# Mutating a nanobody against a PhoU domain-containing protein

The target was a PhoU domain-containing protein from Bacillaceae.

Target sequence: MQGEEKLIKALYLCGEDCSSTAIEAFAAANAGEIELAHKKLKEADDSYNCGRAIQLSIIKDTDGKGYREKVLAENYLLLAMNMNNMVREYVRSL

Starting nanobody (numbered sequentially, as is the target): EVQLVESGGGVVQPGGSLRLSCVASRITSKIFVMAWYRQTPGNQRDWLATITFQGSTAYADSVKGRFTVSRDNAKNTVYLQMNSLRPEDTALYYCRDEINDYWGQGTLVTVSS

Every structure and binding effect here was predicted by computer, and none was measured.

## 1. F32M+S56I

The binder's Phe32 (CDR1) rested on target Cys50, while its Ser56 (CDR2) touched target Leu13 and hydrogen-bonded to Asp17. Relative to the starting design, predicted binding deteriorated. The mutant could not be placed reliably on the target, and neither mutation could be blamed alone.

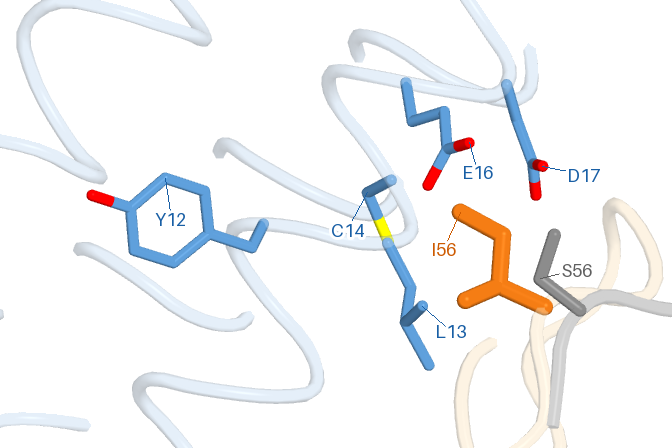
S56I overlaid on the earlier pose, with the old side chain gray, the new one orange, and target residues, including Leu13 and Asp17, blue. Here and below, any dashes link polar atoms that lie close in one sampled model; the discussion ignores those that don't recur across predictions.

## 2. T52F

Thr52 in CDR2 also lay against target Leu13 and hydrogen-bonded to Asp17. When T52F was applied, modelled binding went down. No dependable binding mode emerged. Phenylalanine cannot replace a hydroxyl's bond to a carboxylate, and its ring may also have been too bulky.

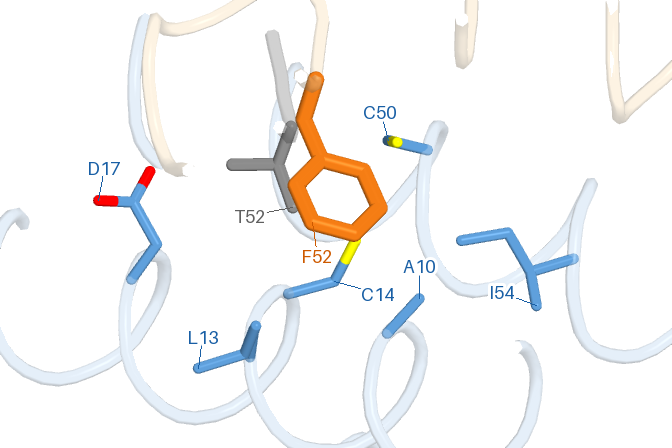
T52F beside target Leu13, Cys14 and Asp17.

## 3. F32I

This mutant changed only binder Phe32, which lay on target Cys50. Under F32I, computed binding was worse, so the starting design remained the current lead. The complex was too uncertain for its contacts to explain why.

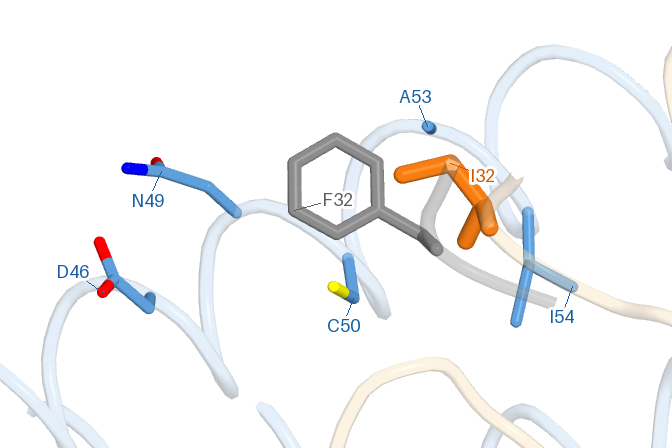
F32I with target Asn49, Cys50 and Ala53.

## 4. T50M

Thr50 in CDR2 had no consistent contact with the target. With methionine there, predicted binding was essentially unchanged, and the mutation was set aside. Met50 reached target Lys6, Ala10 and Leu13, but that extra contact was apparently insufficient alone.

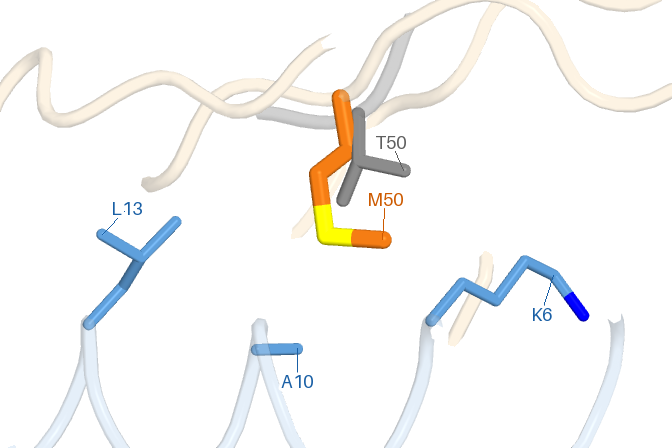
T50M with target Lys6, Ala10 and Leu13.

## 5. F53L

Phe53 in CDR2 likewise lacked a regular partner on the target. When F53L was applied, expected binding stayed about flat, and the current lead was kept. The smaller Leu53 settled against target Asp46, to no clear benefit.

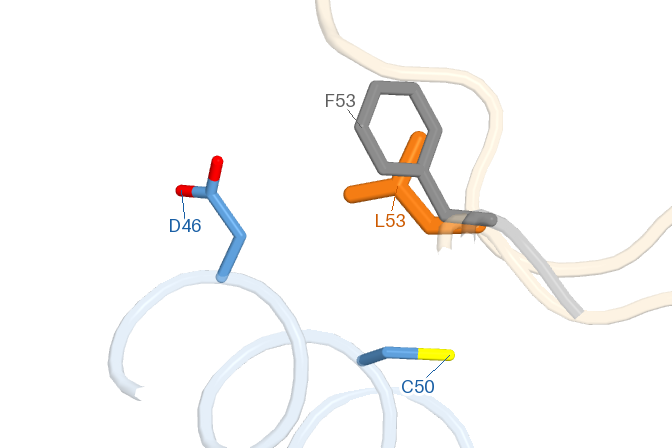
F53L near target Asp46 and Cys50.

## 6. T50M+F53L

This mutant replaced both Thr50 and Phe53, the two CDR2 residues just tested singly, neither of which had engaged the target steadily. Under the pair, predicted binding was better, and it became the current lead.

Met50 lay along target Lys6, Lys9 and Ala10, Leu53 grazed target Asp46, and binder Phe32 gained target Ala53. Flexible methionine suits alanine and the hydrocarbon stems of lysines. Since neither mutation had helped alone, two small benefits may have added up, or one may have enabled the other.

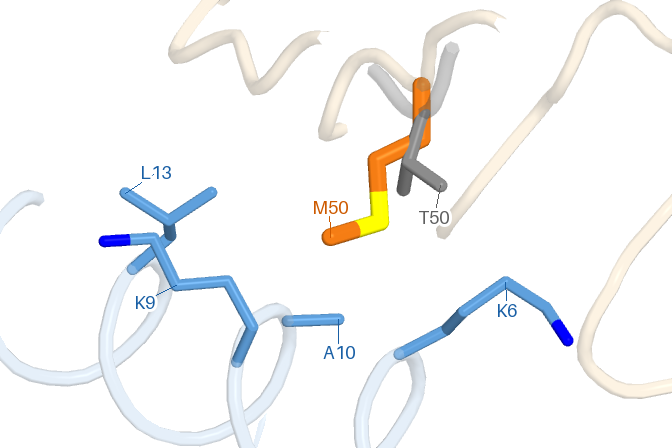
T50M in the double mutant, with target Lys6, Lys9, Ala10 and Leu13.

## 7. T57V

Thr57 in CDR2 only brushed target Leu13. Relative to the current lead, modelled binding held about level, and T57V was not kept. The similarly shaped valine made the same glancing contact, suggesting that the hydroxyl mattered little.

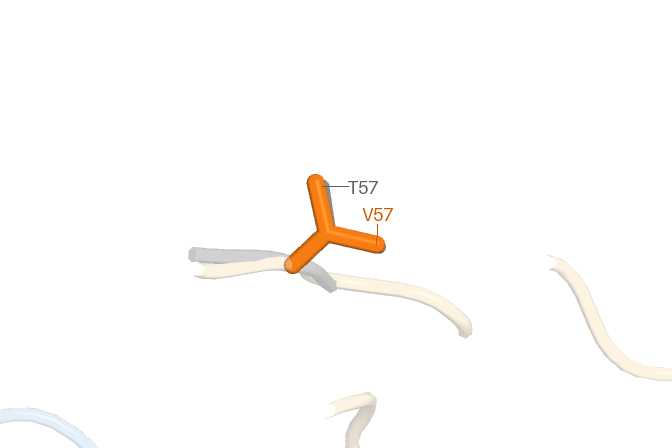
T57V, with no target residue near enough to draw.

## 8. Q54R

Gln54 in CDR2 touched target Asp17 and hydrogen-bonded to Ser47 and the backbone of Glu43. When Q54R was applied, computed binding stayed roughly flat, leaving the current lead in place.

The binder shifted, and Arg54 touched target Asp17, hydrogen-bonded to Thr21 and formed a salt bridge with Glu24. It also came near the target's positive Lys40, and contacts elsewhere were reshuffled, so gains and losses probably cancelled.

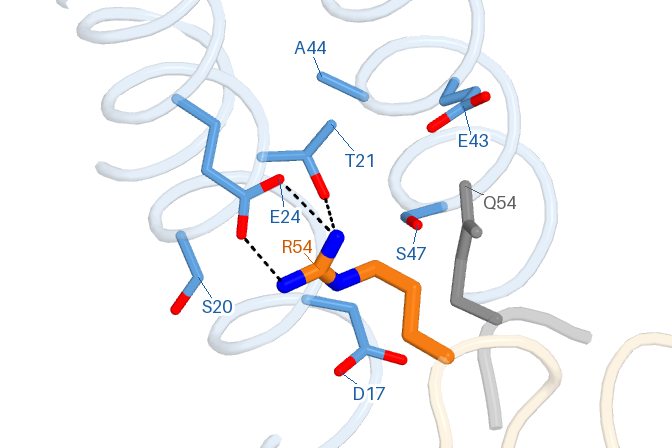
Q54R among target Asp17, Thr21, Glu24, Glu43 and Ser47.

## 9. Q54H

Histidine next replaced binder Gln54, the hydrogen-bond partner of target Glu43 and Ser47. Under Q54H, predicted binding was worse. His54 leaned on target Glu43 and Asp46, without the hydrogen bonds or the Asp17 contact. A rigid ring may have fitted this spot less well than an open chain.

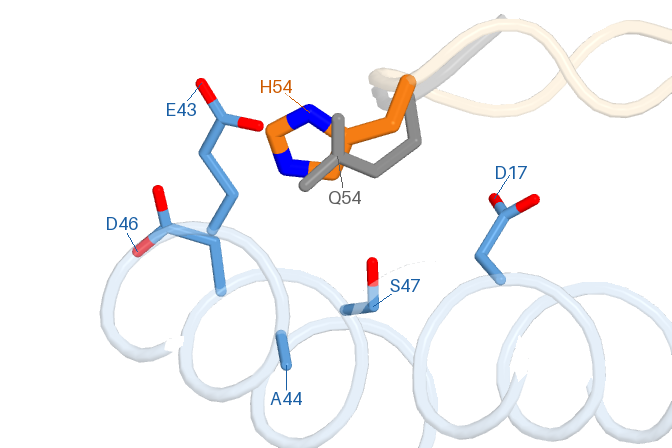
Q54H with target Asp17, Glu43, Asp46 and Ser47.

## 10. F32G

In the current lead, binder Phe32 covered target Asn49, Cys50 and Ala53. With that side chain removed, modelled binding improved, and F32G was carried forward.

Gly32 hardly reached target Cys50, but binder Leu53 and Ile99 (CDR3) now both pressed on that cysteine, and binder Gln54 gained a hydrogen bond to target Thr21. The ring had plausibly acted as a spacer that held its neighbours off the helix. Glycine's backbone freedom may also have helped.

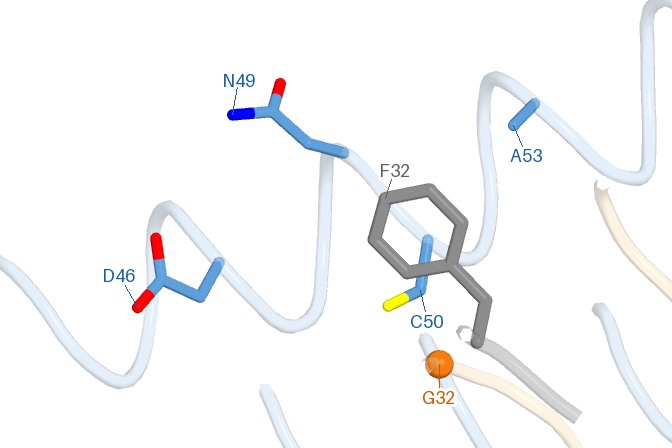
F32G facing target Asn49, Cys50 and Ala53.

## 11. Q54L

Binder Gln54 now touched target Asp17 and hydrogen-bonded to Thr21, Ser47 and the Glu43 backbone. When Q54L was applied, predicted binding went up, making this mutant the current lead.

Leu54 nestled against target Asp17 and Glu43 with none of those bonds. Surface hydrogen bonds often gain little over bonds to water, so covering the carbon portions of these acidic residues may have been worth more.

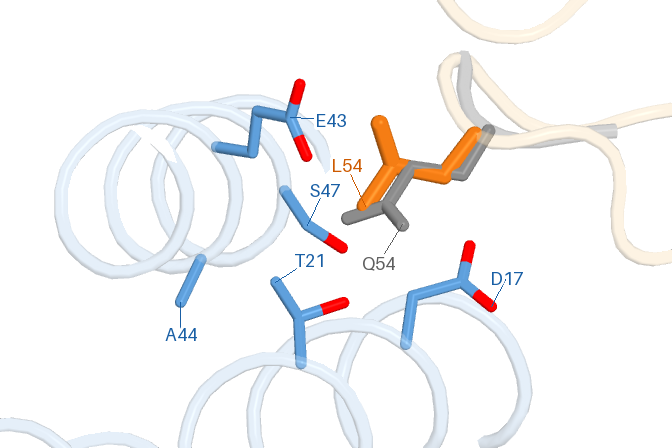
Q54L with target Asp17, Thr21, Glu43 and Ser47.

## 12. G32L

Binder Gly32 made only faint contact with target Cys50. Under G32L, expected binding was far worse. Leu32 took up contact with that cysteine while binder Leu53 and Ile99 lost it, and framework Tyr37 stopped resting on target Lys6. This supported the idea that bulk at position 32 displaced more useful contacts.

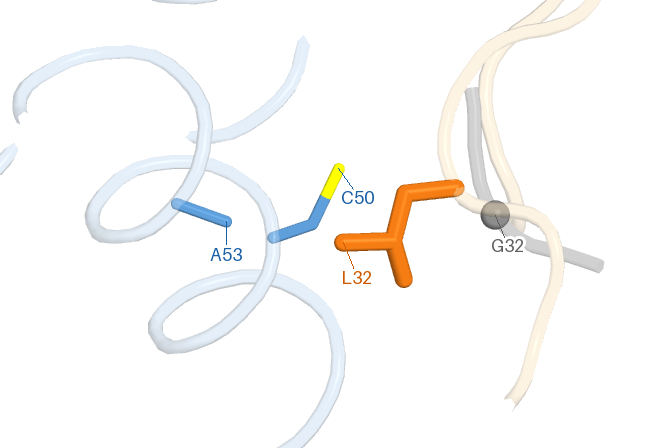
G32L beside target Cys50 and Ala53.

## 13. G32F+S56R

Binder Gly32 skimmed target Cys50, and binder Ser56 touched target Leu13 and hydrogen-bonded to Asp17. Relative to the current lead, predicted binding deteriorated sharply.

Phe32 recovered its old contacts, and Arg56 formed salt bridges with target Glu16 and Asp17. However, binder Thr52 lost its hold on target Leu13 and Asp17. Either large side chain could have disturbed the fit, and the salt bridges evidently did not compensate.

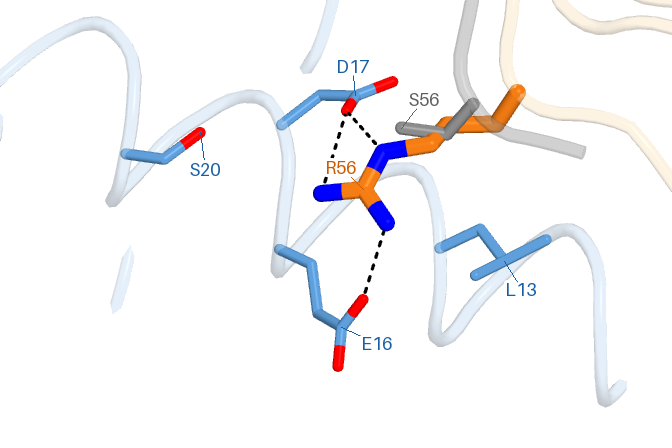
S56R in the double mutant, with target Leu13, Glu16 and Asp17.

## 14. T57V

Binder Thr57 still sat at the fringe of target Leu13. When T57V was applied to this newer background, computed binding stayed about flat, and threonine was retained. Val57 was just as peripheral, which likely explained the tolerance.

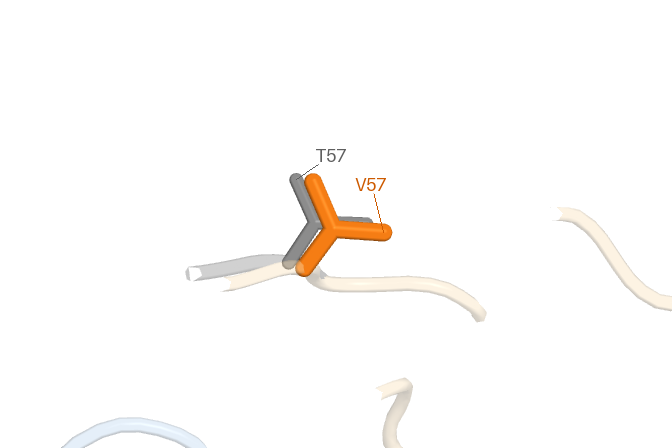
T57V, too far from the target for any of its residues to be drawn.

## 15. L53N

Binder Leu53 lay across target Asp46 and Cys50. Under L53N, modelled binding was much worse.

Asn53 made only marginal contacts with target Asp17, Asp46, Ser47 and Cys50, and binder Leu54 lost target Glu43, although binder Glu98 gained a salt bridge to target Lys6. Asparagine is close to leucine in size, so the loss of nonpolar surface was the likely cause.

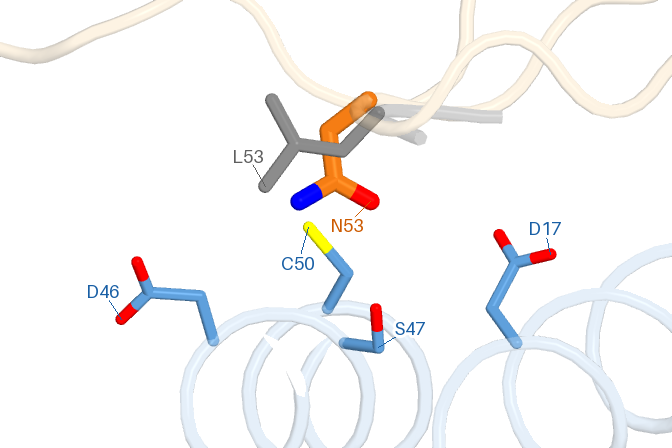
L53N among target Asp17, Asp46, Ser47 and Cys50.

## 16. L54Y+T57I

Binder Leu54 sat against target Asp17 and Glu43, while binder Thr57 just reached target Leu13. Relative to the current lead, predicted binding fell steeply.

Tyr54 touched target Glu43 and Asp46, hydrogen-bonding to Asp46 and, through its own backbone, to Asp17. Ile57 stayed peripheral. The ring had turned toward Asp46 much as histidine had, making it the likelier culprit, though neither mutation was tested alone.

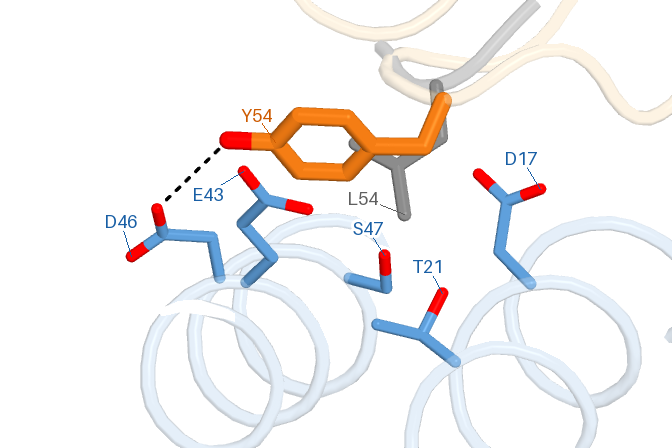
L54Y in the double mutant, with target Asp17, Glu43 and Asp46.

## 17. S56V+T57L

Binder Ser56 hydrogen-bonded to target Asp17 and touched Leu13, which binder Thr57 only grazed. When both mutations were applied, expected binding went down a long way. No trustworthy pose was found. Losing the serine hydroxyl was a plausible cause, but Leu57 could have contributed.

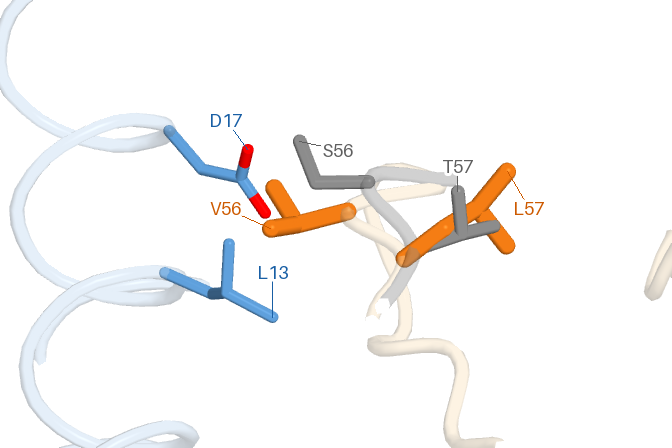
S56V+T57L overlaid on the earlier pose, with target Leu13 and Asp17.

## 18. E98W

Glu98 in CDR3 lightly contacted target Lys6, Leu7 and Ile54. Under E98W, computed binding was worse, and the current lead stood.

Trp98 spread over target Lys6, Leu7 and Ala10, while framework Trp47 lost target Met1. The indole may have crowded this end of the interface, or the negative charge near Lys6 may have been useful.

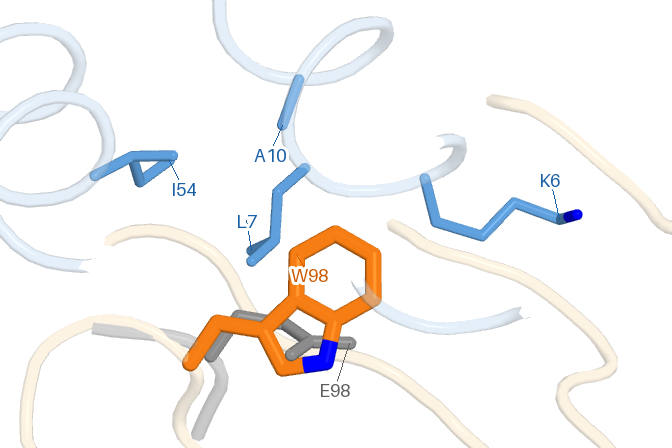
E98W with target Lys6, Leu7, Ala10 and Ile54.

## What this target wants from a binder

The best design carried F32G+T50M+F53L+Q54L. It was predicted to bind far better than the start, with a confidently modelled interface.

Final sequence: EVQLVESGGGVVQPGGSLRLSCVASRITSKIGVMAWYRQTPGNQRDWLAMITLLGSTAYADSVKGRFTVSRDNAKNTVYLQMNSLRPEDTALYYCRDEINDYWGQGTLVTVSS

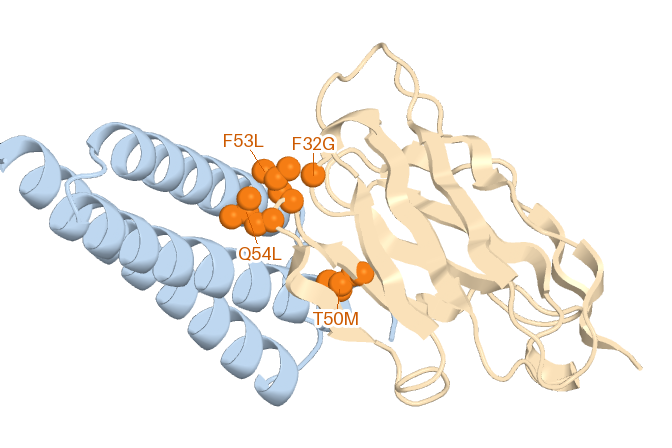
The final complex, with the target pale blue, the binder pale orange, and side chains that differ from the start as orange spheres.

The predictions favored a CDR2 with medium-sized nonpolar side chains against the target's helices: Met50 on target Lys6, Ala10 and Leu13, Leu53 on target Asp46 and Cys50, and Leu54 on target Asp17 and Glu43. Beside them, the small hydroxyl residues Thr52 and Ser56 each touched target Leu13 and hydrogen-bonded to Asp17. Every mutant that replaced either fared worse, although Ser56 was never changed alone.

The models also favored glycine at binder position 32, apparently leaving room for Leu53 and Ile99 to close on target Cys50. Binder Val33 and Ile99 covered target Ile54, framework Tyr37 and Trp47 held target Lys6, and binder Lys30 formed a salt bridge with target Asp46. Binder position 57 accepted threonine or valine.

On the binder, the predictions argued against bulk at 32 or 52, polar asparagine at 53, tryptophan at 98 and probably aromatic rings at 54. New salt bridges and hydrogen bonds were a poor guide to predicted binding, which seemed to depend more on whether a side chain let its neighbours fit closely.